# A nanobody against UPF0102 protein CTER_3086

## The covered surface

The binder covers a patch of the Ruminiclostridium UPF0102 protein CTER_3086 made of one helix face, a neighbouring strand and the end of another helix. Nonpolar side chains lie there among glutamates, lysines and an arginine.

Target sequence: MTGINTRKLGADGEEKAVQYLLEKKYAILKTNYRVGRLGEIDIIARDAEYICFIEVKTRRTGTCGSPGEAVTAAKQRKIHRIAAIYLSNTGSTCACVRFDVIEIILTKDVNFNSVIKSINHIENAF

Starting nanobody (VHH), 117 residues: QVQLQESGGGLVQPGGSLRLSCAASGSTVGDNNVGWYRQAPGKQREPVAISIIGYKIYYAEPVKGRFTISRDNAQNKVYLQMNSLKPEDTAVYYCWLVDTDTPRESWGQGTQVTVSS

A model of the two together, with the target as the first chain:
Amino acid sequence: MTGINTRKLGADGEEKAVQYLLEKKYAILKTNYRVGRLGEIDIIARDAEYICFIEVKTRRTGTCGSPGEAVTAAKQRKIHRIAAIYLSNTGSTCACVRFDVIEIILTKDVNFNSVIKSINHIENAF
Amino acid sequence: QVQLQESGGGLVQPGGSLRLSCAASGSTVGDNNVGWYRQAPGKQREPVAISIIGYKIYYAEPVKGRFTISRDNAQNKVYLQMNSLKPEDTAVYYCWLVDTDTPRESWGQGTQVTVSS
Repeated sequence: MTGINTRKLGADGEEKAVQYLLEKKYAILKTNYRVGRLGEIDIIARDAEYICFIEVKTRRTGTCGSPGEAVTAAKQRKIHRIAAIYLSNTGSTCACVRFDVIEIILTKDVNFNSVIKSINHIENAF
Repeated sequence: QVQLQESGGGLVQPGGSLRLSCAASGSTVGDNNVGWYRQAPGKQREPVAISIIGYKIYYAEPVKGRFTISRDNAQNKVYLQMNSLKPEDTAVYYCWLVDTDTPRESWGQGTQVTVSS
């Protein structure tokens, strides 16, 4: 139950993050870009000249959320490695790059659909 | 190499309809992210209708209920049906595709849509 709810929560958050980015006129290049056992990047998107590698952090209202919980140094290193592979594979090695975090807090409406309580988009988060 | 060719633009009166077509080669429309962007004079290129595999179709707020994106996988084409056109819809419309195997962004050359009486 809890693991299923966590995966659905993450998927709902990623859906909302994609819609948010499109409203901000980003181009969505890839979602859930996985490189073997190294890990994955949640969203890769273009904002003007920047290719943005975006970590989505989703929480539900009423959970113990740490507003200061940053992407760990270990996670940052994995994201940097995956990003380098992406840039090499796409021939984008001279692109301007950015590493962002989108923090989304979700709640449920009367029909138990996930709706956004808040979005905090932190550009250049690491 | 992916190539995208738009067609179907033109001059139309307010309230009219147009159907834009995008023929793709070098990649398959059915397996990839596709969409339509537009750029009006003096404005930033903006998404209009975006179909990301596994996600709900995105429509920009000004076009919701009036525009519909669709795919024809047999002919490897993407369409944009534009109804109830308004002068503010005047722009160059670009077909967009990202190949998910080599996630490279591809753009067409654009087709002009002009809504004027």

Numbering is sequential along each chain and follows no antibody scheme. Every structure and outcome here is a computed prediction, not a laboratory measurement.

At the start, the binder's CDR2 loop lies along the target helix from Glu15 to Glu23, while CDR3 reaches target Leu29, Lys30, Arg46 and the region around Thr90. Each design is made from, and compared with, the best so far, called the template.

## CDR2 and CDR3 across the patch

Q: Binder Ile50 and Tyr58 touch target Leu22, Tyr58 also hydrogen-bonds to target Glu23, and binder Trp96 rests on target Ile28. Is I50L+Y58R+W96Y a predicted gain, a loss or neutral for binding?

A: A loss, and the template stays. The binder shifts, with Leu50 and Tyr96 meeting target Ala27 and Arg58 forming a salt bridge with target Glu23. The new charge pair apparently cannot offset the altered fit, though no single mutation can be blamed.

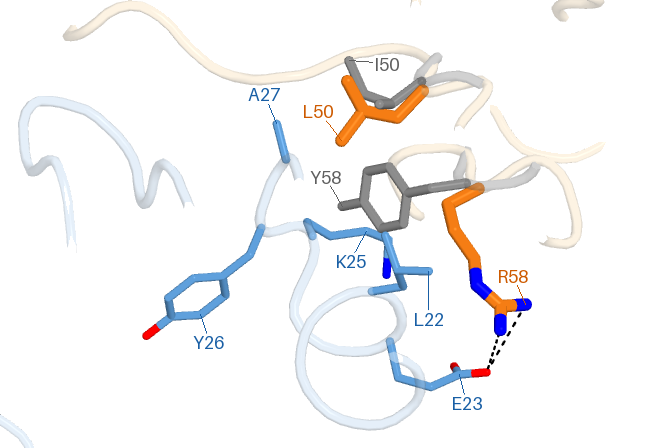
Y58R and I50L near target Leu22, Glu23 and Ala27, with the old binder laid onto the new pose, old side chains gray, new ones orange and target residues blue. Only one of the repeated predictions is pictured each time, with dashes for its possible hydrogen bonds; the description keeps to bonds found in a majority of the models.

Q: Binder Thr100 makes a backbone hydrogen bond to target Lys30. What is T100S predicted to do to binding?

A: It strengthens predicted binding, and this design becomes the template. Ser100 keeps the same bond, so the contacts do not explain the gain. Losing threonine's branching methyl group may let the loop settle more easily.

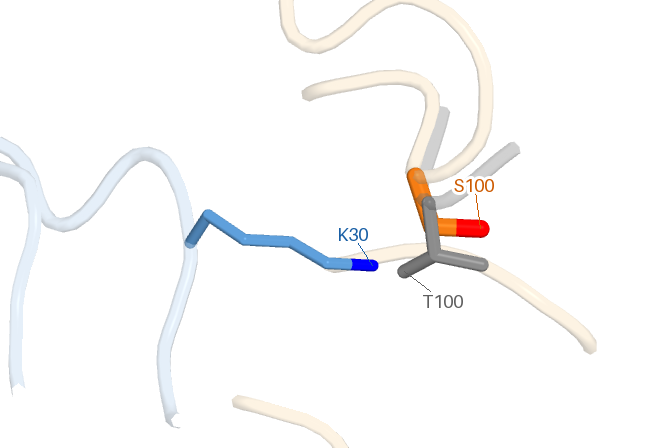
T100S beside target Lys30.

Q: Binder Ile50 touches target Leu22, Tyr58 covers target Gln19, Leu22 and Glu23, and Pro103 sits against target Lys30, Tyr86 and Thr90. Does I50L+Y58N+P103T help or hurt in the prediction?

A: It hurts badly and is dropped. The binder cannot be placed reliably, so there are no new contacts to interpret. Removing an aromatic ring and a rigid proline together may loosen both loops.

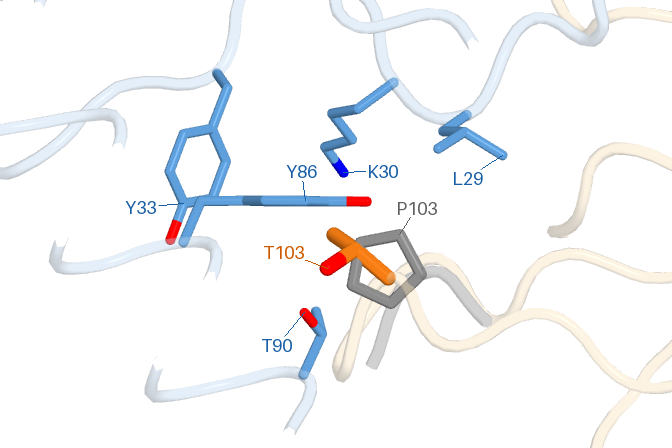
P103T among target Leu29, Lys30, Tyr33, Tyr86 and Thr90.

## CDR2 along the helix

Q: Binder Tyr58 lies across target Gln19, Leu22 and Glu23. What is the verdict on Y58F: a help, a hindrance or neither for predicted binding?

A: Neither, really, so the template keeps tyrosine. Phe58 still covers target Leu22 and Glu23, which suggests that the ring matters more than its hydroxyl.

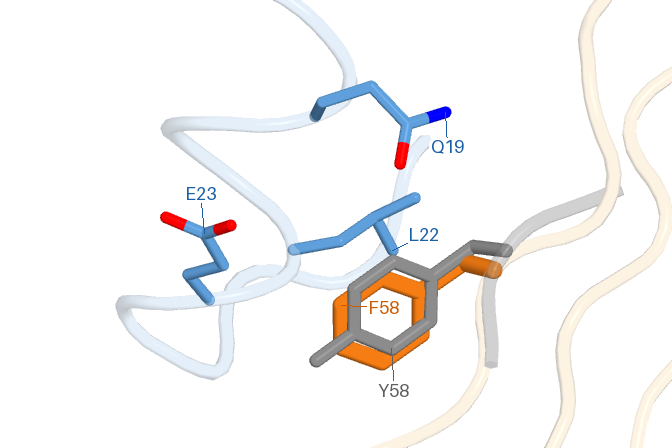
Y58F beside target Gln19, Leu22 and Glu23.

Q: Y58P takes that same ring away from target Gln19, Leu22 and Glu23. Does it weaken or strengthen the modelled association?

A: It weakens it and is set aside. Pro58 finds no lasting contact, and binder Lys56 leaves target Glu15, although binder Asn33 gains a hydrogen bond to the backbone of target Ile28. Proline probably lacks the reach to cover the helix.

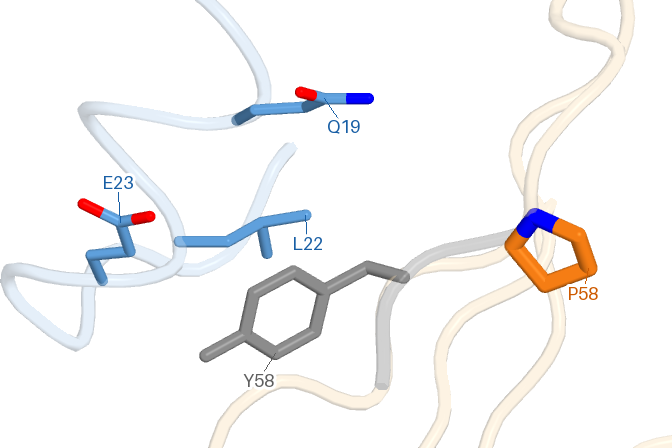
Y58P with target Gln19, Leu22 and Glu23.

Q: Binder Tyr55 touches target Glu15, Val18 and Thr31, and Lys56 touches the same Glu15. Binder Pro103 meets target Lys30, Tyr86 and Thr90, with a backbone hydrogen bond to Tyr86. Is Y55F+K56M+P103A a predicted gain, a loss or neutral?

A: A gain, and all three mutations enter the template. Phe55 adds target Glu14, Met56 extends to target Val18 and Gln19, and Ala103 touches target Thr90 while its backbone bonds to target Arg46. Binder Asn33 gains a bond to the backbone of target Ile28, while binder Glu46, Ser100 and Glu105 lose their holds on target Lys25, Lys30 and Leu29, respectively. Broader nonpolar coverage of the helix is a plausible reason, but the credit belongs to the set.

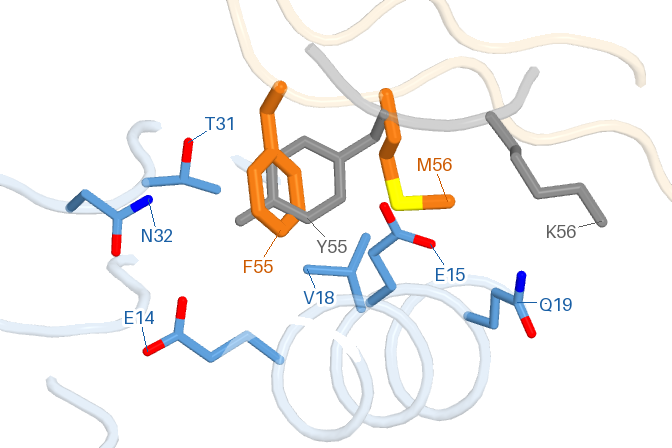
Y55F and K56M against target Glu14, Glu15, Val18, Gln19 and Thr31.

## The CDR3 loop

Q: Binder Ala103 touches target Thr90 and bonds through its backbone to target Arg46. What does A103N do to predicted binding?

A: It weakens it, so alanine stays. Asn103 keeps the backbone bond and adds hydrogen bonds to target Tyr86, Thr90 and Ser92. These may not repay the cost of stripping water from an amide and fitting it in.

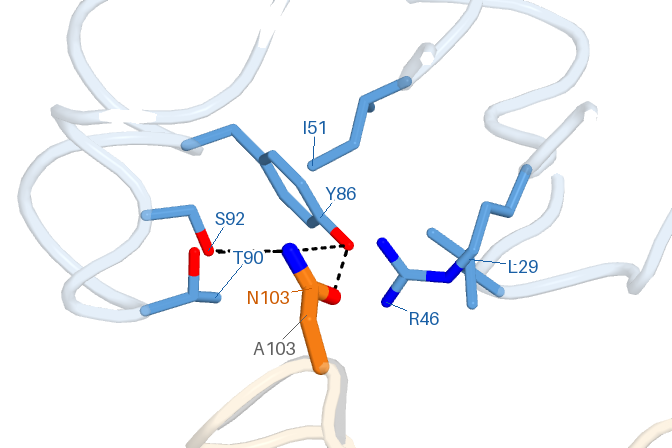
A103N among target Arg46, Tyr86, Thr90 and Ser92.

Q: Binder Ser100 now only grazes target Lys30 and Thr90. Does S100D help or hurt predicted binding?

A: Neither, and serine remains. Asp100 forms a salt bridge with target Lys30, but water may compete well enough for both charges to leave little net benefit.

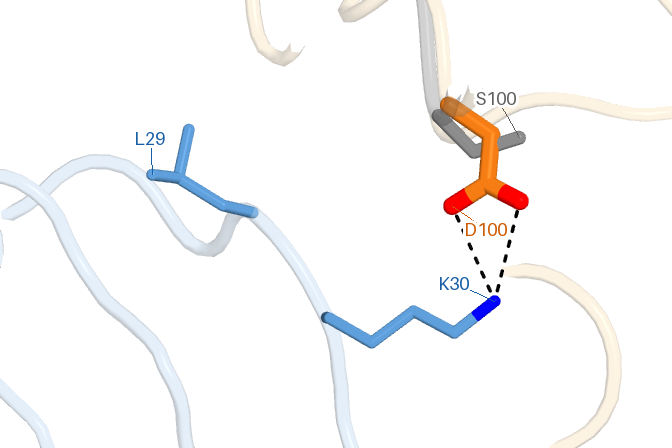
S100D beside target Leu29 and Lys30.

## CDR1 and CDR2 at the strand

Q: Binder Ile52 nestles against target Ile28 and Thr31. Is I52Y expected to be a help, a hindrance or neither?

A: A large hindrance, and it is discarded. Tyr52 reaches target Leu22 and bonds to the backbone of target Ile28, but the binder shifts. Its Asn33 loses the bond to Ile28, its Ile50 leaves Leu22, and its Phe55 leaves target Glu14. The ring is probably too bulky for this space.

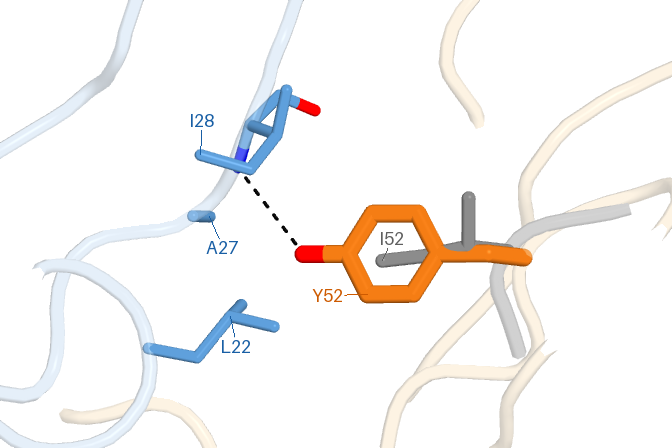
I52Y near target Leu22, Ala27 and Ile28, with the old binder laid onto the new pose.

Q: Binder Asn33 bonds to the backbone of target Ile28, Ile52 touches target Ile28 and Thr31, and Tyr58 covers target Gln19, Leu22 and Glu23. Does N33R+I52G+Y58F weaken or strengthen the computed association?

A: It weakens it greatly, and the template stands. No dependable binding arrangement emerges. Y58F alone is neutral on an earlier template, so suspicion falls on the long arginine, the gap left by glycine, or both.

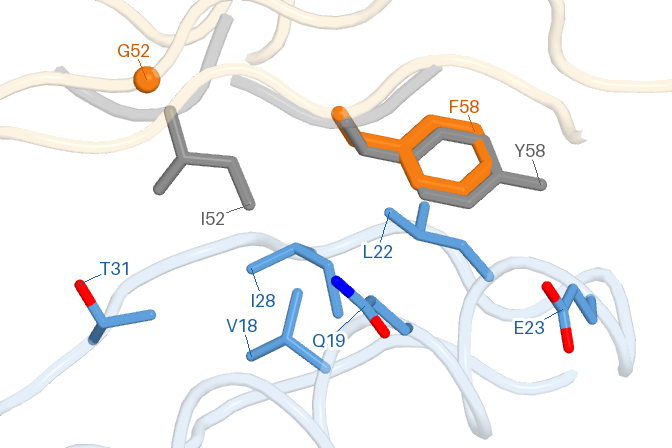
Y58F and I52G near target Gln19, Leu22, Glu23, Ile28 and Thr31, with the variant laid onto the earlier design's pose.

Q: N33Y replaces only the binder asparagine that bonds to the backbone of target Ile28. Is it a predicted gain, a loss or neutral?

A: A large loss, so asparagine stays. Binder Tyr33 lies on target Leu29 and Lys30 and hydrogen-bonds to target Thr31. Meanwhile binder Phe55 loses target Glu14, and Met56 loses target Val18 and Gln19. Making room for a ring at the strand seems to disturb CDR2 on the helix.

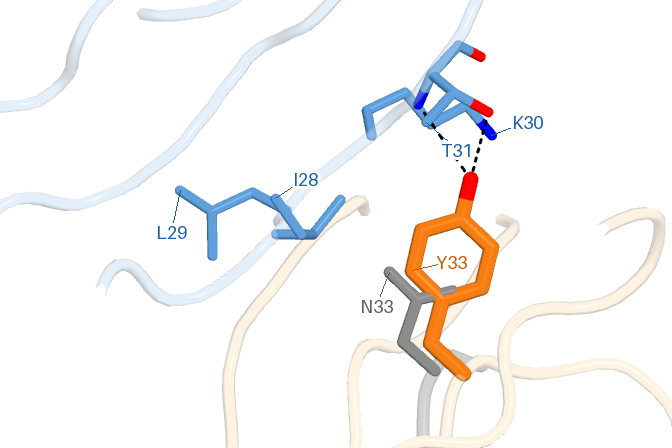
N33Y along target Ile28, Leu29, Lys30 and Thr31.

## The flanks of the patch

Q: Binder Asp101 only brushes target Asn89 and Thr90. What is D101G predicted to do to binding?

A: Nothing notable, and the template is unchanged. Gly101 is just as marginal a contact, and binder Met56 loses target Gln19 without evident cost. The aspartate side chain appears to contribute little.

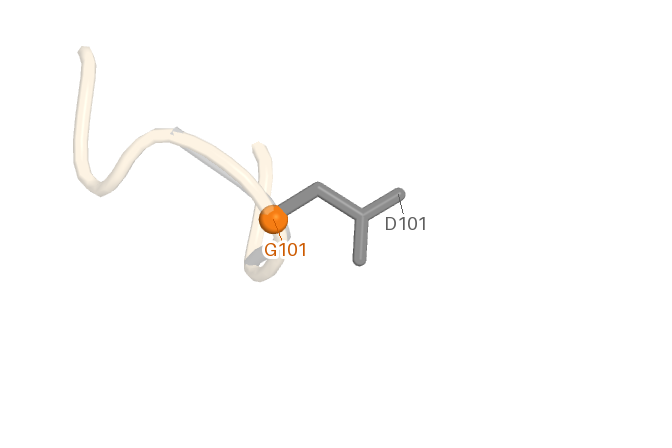
D101G, with no target residue close enough to be drawn.

Q: Binder Tyr58 still rests on target Gln19, Leu22 and Glu23. Does Y58E help or hurt modelled binding?

A: It hurts severely and is not kept. Glu58 hydrogen-bonds to target Gln19 and touches Leu22, but no longer meets Glu23. The likely costs are the missing ring and a negative charge placed near that target glutamate.

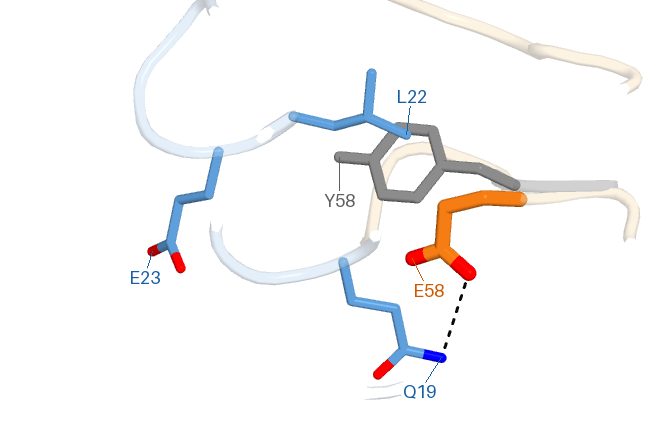
Y58E beside target Gln19, Leu22 and Glu23.

Q: Binder Ser100 lies just within reach of target Lys30 and Thr90. What is the predicted verdict on S100Q: a help, a hindrance or neither?

A: Neither, really, and serine is retained. Gln100 hydrogen-bonds to target Lys30 and the backbone of target Leu29, which binder Asn33 now also reaches. Holding a flexible glutamine still may cost about what these bonds return.

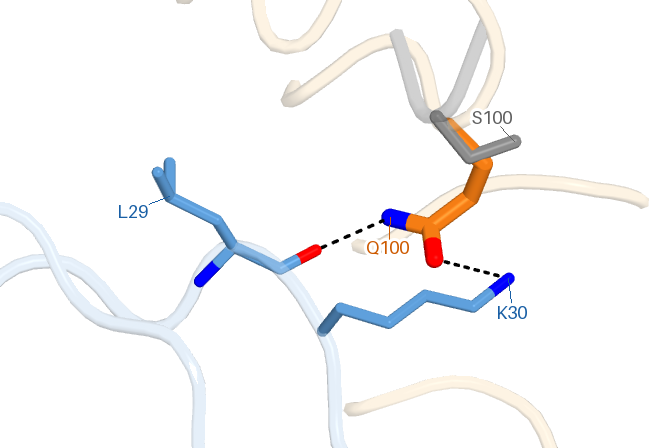
S100Q with target Leu29 and Lys30.

Q: Binder Asp101 has only faint contact with target Asn89 and Thr90. Does D101S weaken or strengthen the predicted association?

A: It does neither, so aspartate stays. Ser101 remains at the fringe of the same residues. Together with the glycine result, this suggests that the charge here is dispensable.

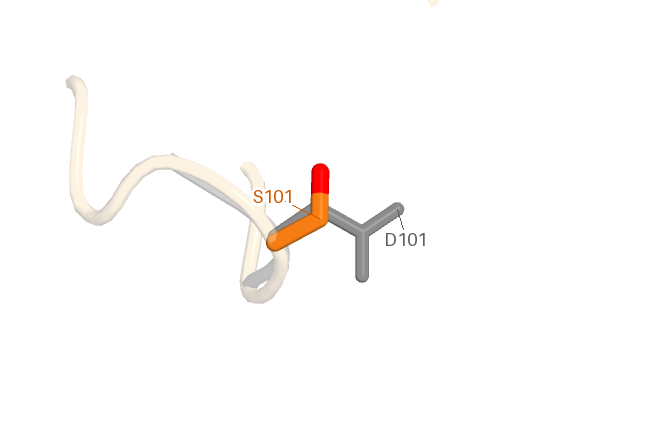
D101S, with no target residue near enough to show.

Q: Binder Ile50 touches target Leu22, Tyr58 covers target Gln19, Leu22 and Glu23, and Ala103 meets target Arg46 and Thr90. Is I50L+Y58K+A103S a predicted gain, a loss or neutral?

A: A large loss, and the template holds. The prediction gives no trustworthy placement of the binder. The result fits the other losses that follow removal of the ring at binder position 58, although the accompanying mutations may contribute.

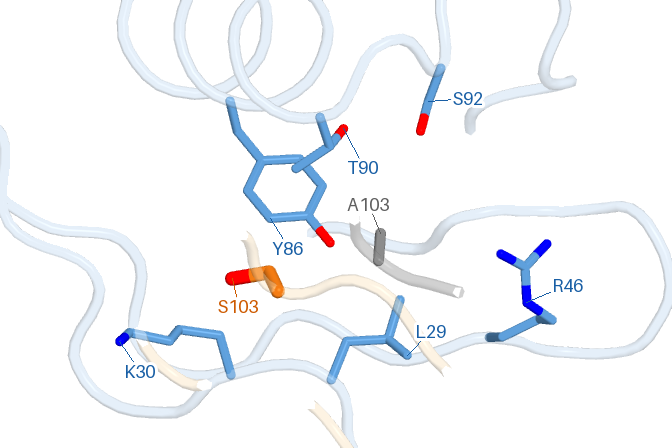
A103S near target Arg46, Tyr86, Thr90 and Ser92.

## The whole interface

The best design carries Y55F+K56M+T100S+P103A. It is predicted to bind far better than the starting nanobody, and its interface is modelled with confidence.

Final sequence: QVQLQESGGGLVQPGGSLRLSCAASGSTVGDNNVGWYRQAPGKQREPVAISIIGFMIYYAEPVKGRFTISRDNAQNKVYLQMNSLKPEDTAVYYCWLVDSDTARESWGQGTQVTVSS

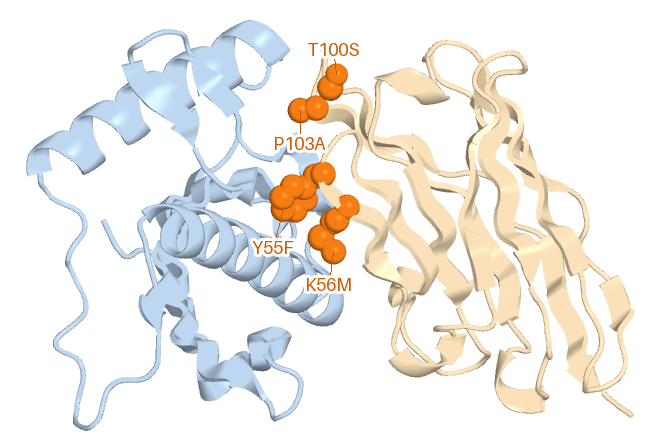
The final complex, with the target pale blue, the binder pale orange and side chains that differ from the start as orange spheres.

Along the target helix, the predictions favor broad, mostly nonpolar side chains, despite the glutamates there. Binder Phe55 and Met56, which arrive together with Ala103, cover the area around target Val18, while binder Pro47, Ile50 and Tyr58 gather on target Leu22. Position 58 does best with an aromatic ring, either tyrosine or phenylalanine. Proline and especially glutamate are worth avoiding there. I50L appears only in losing combinations that also remove this ring, so its own effect is unknown.

At the strand, the predictions favor moderate size, with binder Asn33 bonding to the backbone of target Ile28, Ile52 against target Ile28 and Thr31, and Val98 on target Leu29. Tyrosine at binder position 33 or 52 is strongly disfavored.

In CDR3, they favor small alanine over asparagine at position 103, whose backbone joins the salt bridge from binder Glu105 in holding target Arg46. Position 100 prefers serine to threonine and tolerates aspartate or glutamine, while position 101 accepts glycine or serine. Across this surface, the predictions favor preserving the existing fit over adding hydrogen bonds or salt bridges at its expense.